# A nanobody against prolactin-induced protein

The target is prolactin-induced protein from Erinaceus europaeus.

Target sequence: MDMEIQRELENQDEITLKGSLKTELKECMVAKVFLVSSYPMSGPFYYTYTTCLCEDSPKTFYWEFPVVRQVDIALVAKIISEENICTDAISVIPNKGNFTYIRRKLSPQ

Starting nanobody, numbered sequentially: QVQLQESGGGLVQPGGSLRLSCAASGTTIEDLAIGWYRQAPGKERELVASIWFDDSVYYAESVEGRFTISRDNVKNTLYLQMNSLKPEDTAMYYCRDWISQSWGQGTQVTVSS

Predicted structure:
Amino acid sequence: MDMEIQRELENQDEITLKGSLKTELKECMVAKVFLVSSYPMSGPFYYTYTTCLCEDSPKTFYWEFPVVRQVDIALVAKIISEENICTDAISVIPNKGNFTYIRRKLSPQ
Amino acid sequence: QVQLQESGGGLVQPGGSLRLSCAASGTTIEDLAIGWYRQAPGKERELVASIWFDDSVYYAESVEGRFTISRDNVKNTLYLQMNSLKPEDTAMYYCRDWISQSWGQGTQVTVSS
Repeated sequence: MDMEIQRELENQDEITLKGSLKTELKECMVAKVFLVSSYPMSGPFYYTYTTCLCEDSPKTFYWEFPVVRQVDIALVAKIISEENICTDAISVIPNKGNFTYIRRKLSPQ
Repeated sequence: QVQLQESGGGLVQPGGSLRLSCAASGTTIEDLAIGWYRQAPGKERELVASIWFDDSVYYAESVEGRFTISRDNVKNTLYLQMNSLKPEDTAMYYCRDWISQSWGQGTQVTVSS
């Protein structure tokens, strides 16, 4: 899992957060990918992705949201049992590693 | 249904101590992060302390060295030990679970001569 943050140049306190997720398992998994924070954020922050994660098929996710105060955030990936997401492969729930995150501190500007 | 319930607040003299508790149900507080927040009248809520799944902790500069956050994962309960209390610590104290983003009802701490 990896996180890359880009700041907007147009004085709107907006940032673009790029999240990347891959598995080293040879099986597919359904991943729910979302952000959490130490303080309430604006609506775009809370958009949640659901995706099929397979070996050699890394996924990339984007959020754009304002940051108006210092805040701690985490990008979270949770493996779930949801049907019709991995249509081309059998999905599994691993015994371990079904919940992972990466932390960042964000500040205005 | 997630429920967080704070307790242990009260009136205390400067230099005194209090221990706050936050009992949680419907969520597992050890999964990611949970924290204590406070809100003084006319102010925004501010993060006071947080504890993460790996037991790493954060403290606001204004309370570092005086407050200690801890948890009991068996009881699913978060604690805040507050020592050397000052009048500026007077606030409503809340716990918040980061996964559920739920707040408790709050417990009042008043530090006054």

All structures and binding outcomes here are computed predictions, not experimental measurements.

## The CDR loops and the target's strands

Step 1. What does L32I/F53N do to the starting design, the first template?

Prediction: Affinity decreases. Binder Leu32 in CDR1 and Phe53 in CDR2 both pack on target Tyr101, and the variant has no reliable pose. Small, polar asparagine may replace a ring poorly, though either mutation could be responsible.

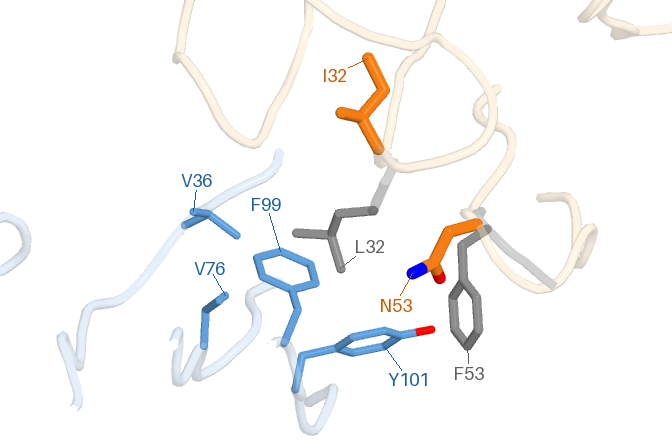
L32I/F53N overlaid on the template's pose near target Phe99 and Tyr101, with old side chains gray, new ones orange and target residues blue. Here and below, any dashes link polar atoms that lie close in one sampled model; a bond that most other predictions lack is treated as absent in the text.

Step 2. How does L32F/W52Y fare?

Prediction: It is less likely to bind, by the model, and its placement is uncertain. In the template, CDR2's Trp52 lies against target Ala74, Tyr101 and Arg103. Tyrosine may cover less of that surface, or binder Phe32 may crowd it.

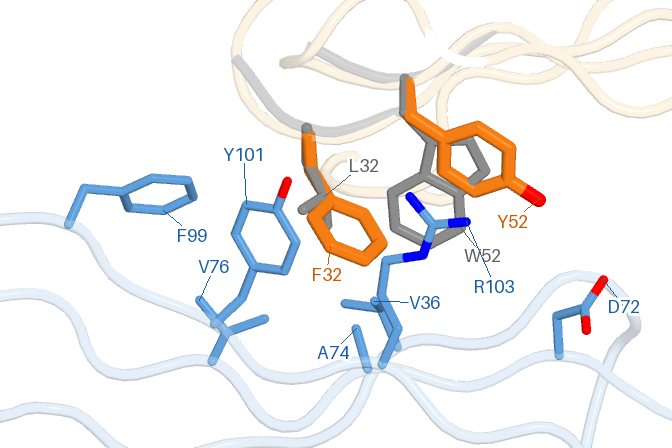
L32F/W52Y overlaid near target Ala74, Tyr101 and Arg103.

Step 3. What follows from R96Y in CDR3?

Prediction: Affinity stays about level. Binder Arg96 hydrogen-bonds to the backbone of target Ser37, which tyrosine only grazes, and binder Leu47 stops packing on target Tyr39. These losses do not explain the even result. The template stays.

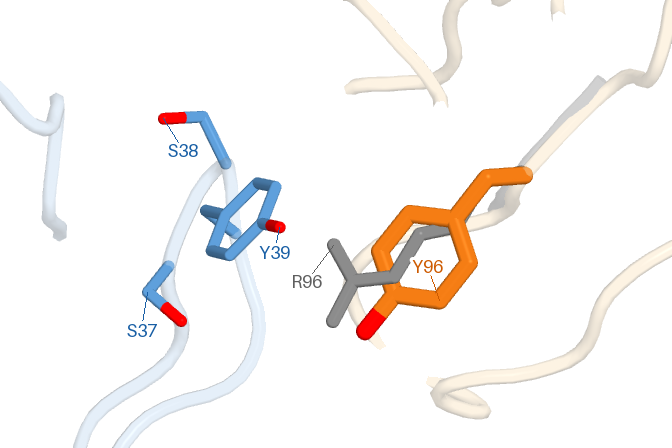
R96Y beside target Ser37, Ser38 and Tyr39.

Step 4. What about F53Y/I99P?

Prediction: The pair is harmless but brings no gain, and is not kept. Binder Tyr53 extends from target Tyr101 to Val76 and Phe99, while CDR3 position 99 trades target Phe99 for Val36. Binder Asp54 gains a hydrogen bond to Tyr101, but Leu32 and Leu47 lose packing, so the changes may cancel.

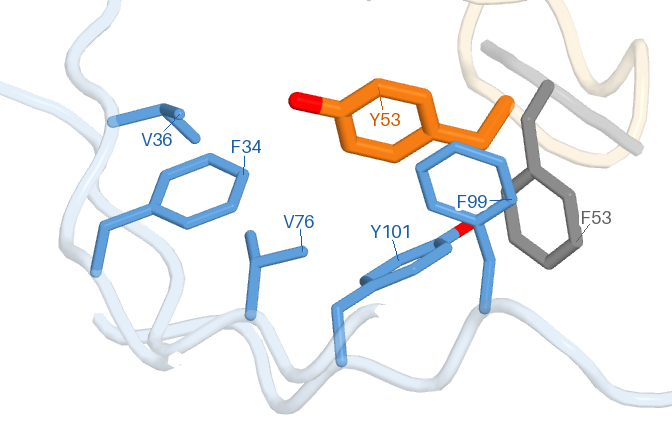
F53Y near target Val76, Phe99 and Tyr101, with the old binder overlaid on the new pose.

Step 5. How does W52Q compare?

Prediction: It is expected to reduce affinity, and no dependable pose emerges. Flexible, polar glutamine probably cannot replace tryptophan's broad face against target Ala74, Tyr101 and Arg103.

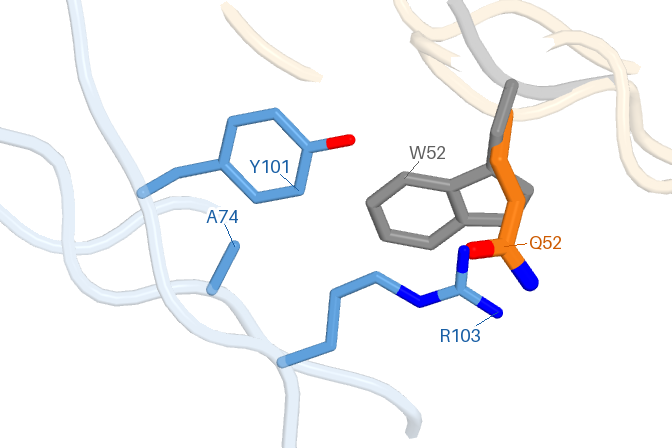
W52Q overlaid near target Ala74, Tyr101 and Arg103.

Step 6. What is the effect of D54E/S56R in CDR2?

Prediction: The pair is harmful and leaves the pose unresolved. In the template, binder Asp54 brushes target Arg103 and Ser56 hydrogen-bonds to it. A second arginine could repel Arg103, although the longer glutamate may also matter.

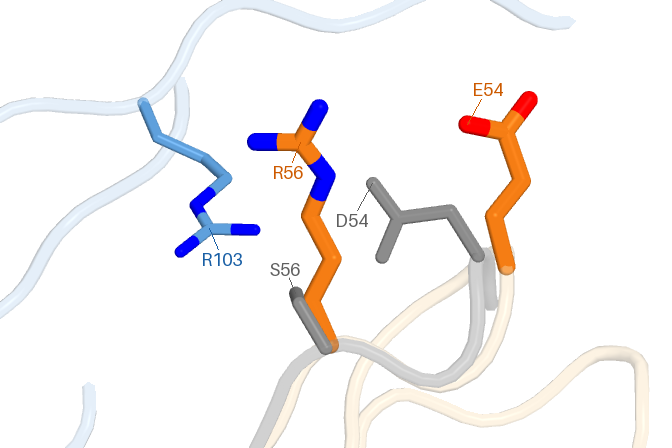
D54E/S56R overlaid near target Arg103.

Step 7. What happens with S56W?

Prediction: Affinity increases, and this becomes the template. Binder position 56 exchanges its hydrogen bond to target Arg103 for packing, plausibly because an aromatic face suits arginine's flat, charged tip. Binder Phe53 reaches target Phe99 and Asp54 hydrogen-bonds to target Tyr101, while binder Leu32, Trp98 and Ile99 each give up some packing.

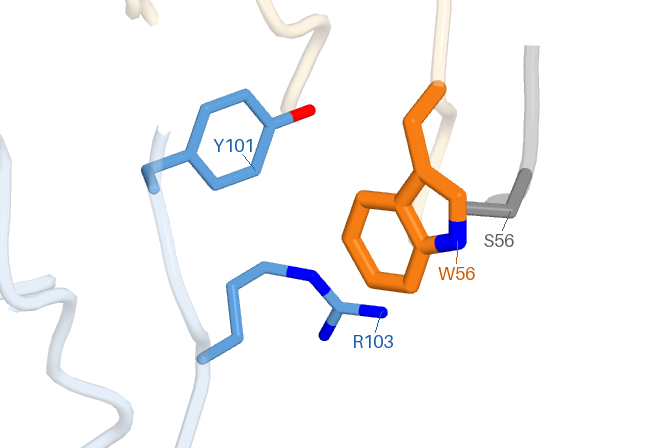
S56W beside target Tyr101 and Arg103.

Step 8. What does F53N do alone?

Prediction: Affinity drops sharply, with no trustworthy pose. Binder Phe53 rests on target Phe99 and Tyr101, and asparagine is probably too small and polar for these rings.

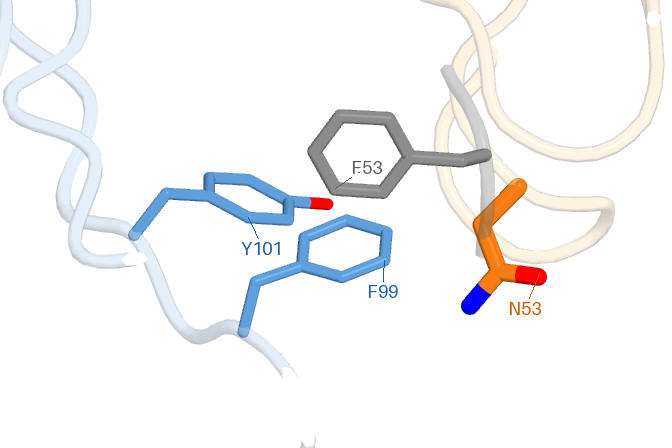
F53N overlaid near target Phe99 and Tyr101.

Step 9. How does E30S/F53W fare?

Prediction: It is more likely to bind, by the model, and both mutations carry forward. Binder Trp53 keeps target Phe99 and Tyr101 and adds Val36, Ala74 and Val76, while binder Asp54 forms a salt bridge with target Arg103. CDR1 position 30 has no lasting contact before or after. Broader hydrophobic packing is the likely cause, though neither mutation is tested alone.

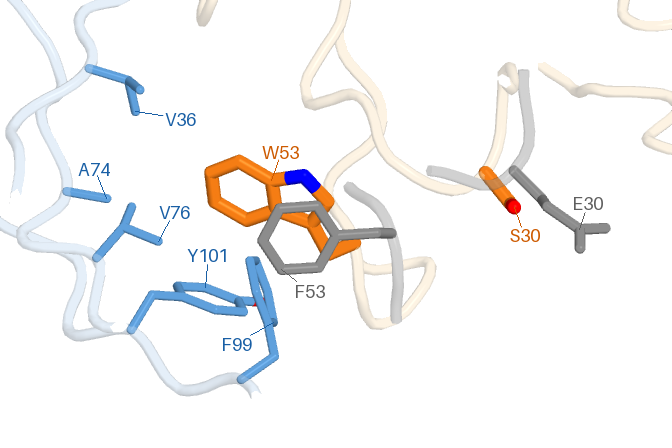
E30S/F53W with target Val36, Ala74, Val76, Phe99 and Tyr101.

Step 10. What follows from W52E/W53L?

Prediction: The pair is very harmful, and the model cannot place the binder reliably. Binder Trp52 packs on target Asp72, Ala74 and Arg103, and Trp53 covers the hydrophobic patch. Both rings go, and glutamate may also repel Asp72.

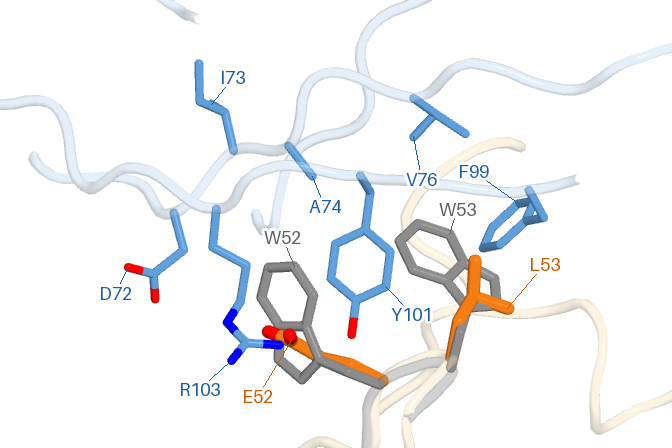
W52E/W53L overlaid near target Asp72, Ala74, Phe99, Tyr101 and Arg103.

## CDR3 and the edges of the interface

Step 11. What does S100N do in CDR3?

Prediction: Affinity falls steeply and the pose becomes uncertain. Binder Ser100 has no steady target contact, so contacts do not explain this. The loop's shape may be affected.

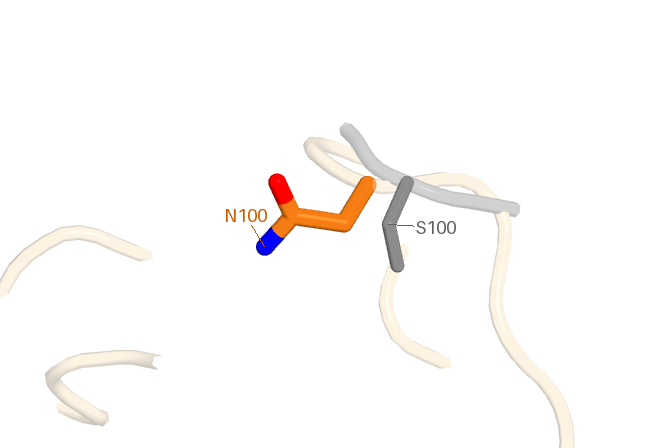
S100N overlaid on the template's pose, with no target residue close enough to draw.

Step 12. How does R96Y fare on this template?

Prediction: It is expected to reduce affinity greatly. Binder Arg96 can no longer supply its hydrogen bond to the target's Ser37 backbone, and no convincing pose remains. The same mutation is neutral in step 3, so its effect evidently depends on the surrounding sequence.

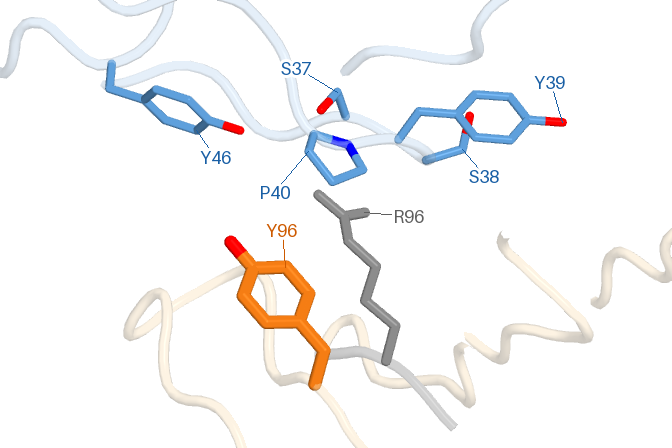
R96Y near target Ser37, Ser38, Tyr39 and Pro40.

Step 13. What about Y58D in CDR2?

Prediction: It is helpful and joins the template. Binder Tyr58 has no persistent contact, and aspartate lands near the like-charged target Asp72. That would ordinarily be unfavorable, so the contacts leave the gain unexplained.

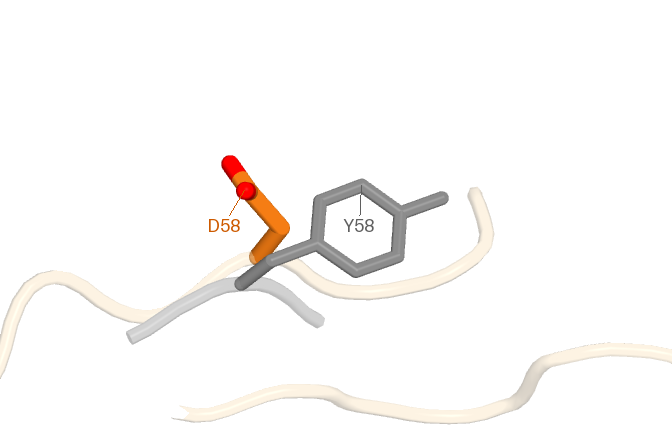
Y58D, with no target residue close enough to draw.

Step 14. What is the effect of R96Q?

Prediction: The binder is much less likely to bind, by the model. Glutamine loses the hydrogen bond to target Ser37 and only skims Ser38. It may be too short to replace arginine's bond and offers little packing in return.

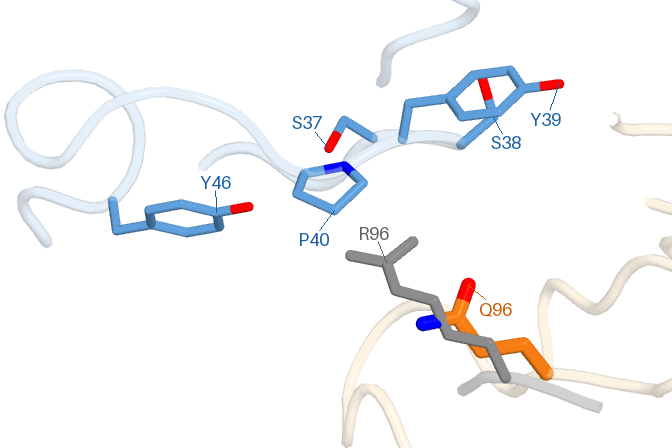
R96Q near target Ser37, Ser38 and Tyr39.

Step 15. How does R96Y/I99V compare?

Prediction: Affinity increases, making this the template. Binder Tyr96 trades the Ser37 hydrogen bond for packing on target Pro40, joined by framework Trp103. Position 99 goes from packing on target Phe34 to grazing Val36. Binder Asp58 moves away from target Asp72, and binder Gln101 loses a hydrogen bond to target Tyr46. Smaller valine may let the ring settle against proline, but Asp58 is also new since step 12, so credit cannot be assigned.

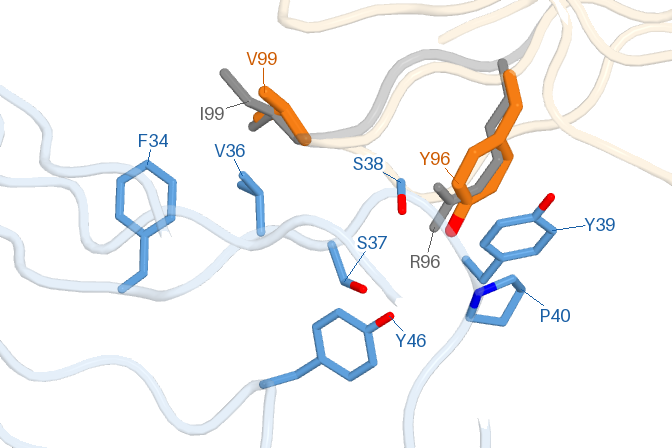
R96Y/I99V with target Phe34, Val36, Ser37 and Pro40.

Step 16. What happens with Y96F/V99I?

Prediction: Affinity decreases greatly, with no reliable pose. The binder ring that lies on target Pro40 loses its hydroxyl, and position 99, near target Val36, grows bulkier. Either could unsettle CDR3.

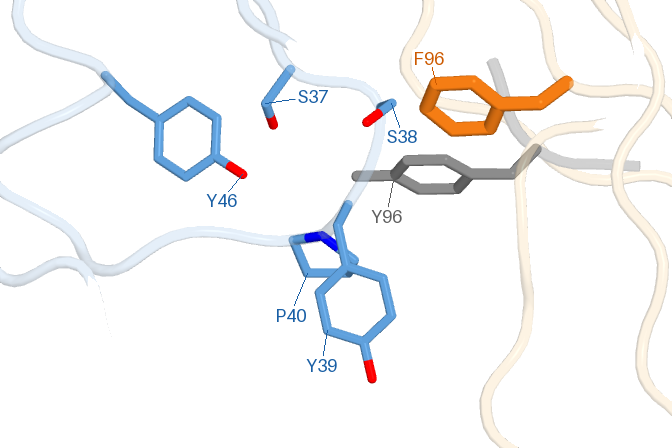
Y96F overlaid near target Tyr39, Pro40 and Tyr46.

Step 17. What does Y96F/W98M do?

Prediction: The pair is strongly harmful. Binder Phe96 still packs on target Pro40, but Met98 keeps only target Ser37 and Ser38, losing tryptophan's contact with Val36. Binder Trp103 leaves Pro40 and Asp58 again approaches target Asp72, though binder Gln101 regains its hydrogen bond. Reduced packing may explain the loss, but Y96F is shared with step 16 and could contribute.

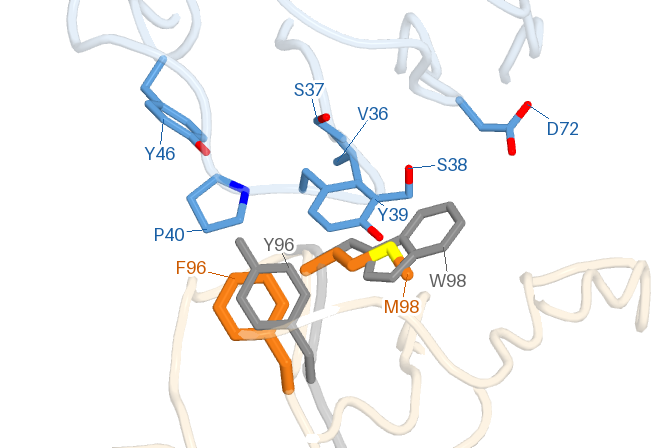
Y96F/W98M with target Val36, Ser37, Ser38 and Pro40.

## What the target wants

The best design comes from step 15 and carries E30S/F53W/S56W/Y58D/R96Y/I99V. It has a confidently modelled interface and is far more likely to bind than the start, by the model.

Final sequence: QVQLQESGGGLVQPGGSLRLSCAASGTTISDLAIGWYRQAPGKERELVASIWWDDWVDYAESVEGRFTISRDNVKNTLYLQMNSLKPEDTAMYYCYDWVSQSWGQGTQVTVSS

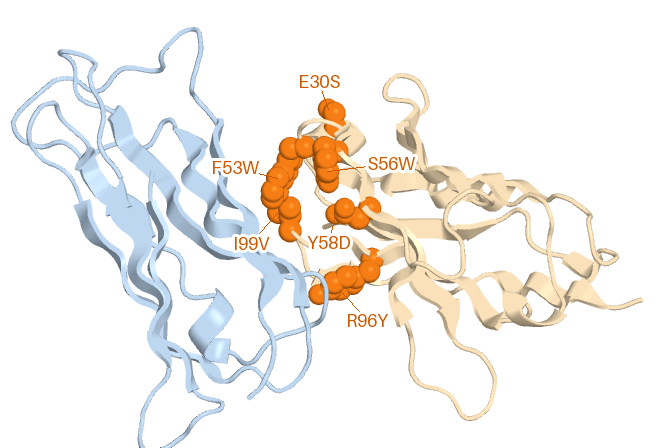
The final complex, with the target pale blue, the binder pale orange and side chains that differ from the start as orange spheres.

The predictions favor large aromatics in CDR2: Trp53 over target Val36, Ala74, Val76, Phe99 and Tyr101, with Trp52 and Trp56 against target Arg103. Binder Asp54 adds a hydrogen bond to target Tyr101.

In CDR3 they favor Trp98 along target Val36, Ser37 and Ser38, and Tyr96 on target Pro40 when accompanied by Val99 and Asp58. Otherwise, arginine is the safer choice at 96. The unmutated framework contributes hydrogen bonds from Tyr37 and Leu47 to target Ser38 and Tyr39, and a salt bridge from Glu44 to target Arg69.

The predictions disfavor glutamine at binder positions 52 or 96 and asparagine at 53 or 100. Arg56, Phe96 and Met98 also warrant caution, although each is tested only alongside another mutation.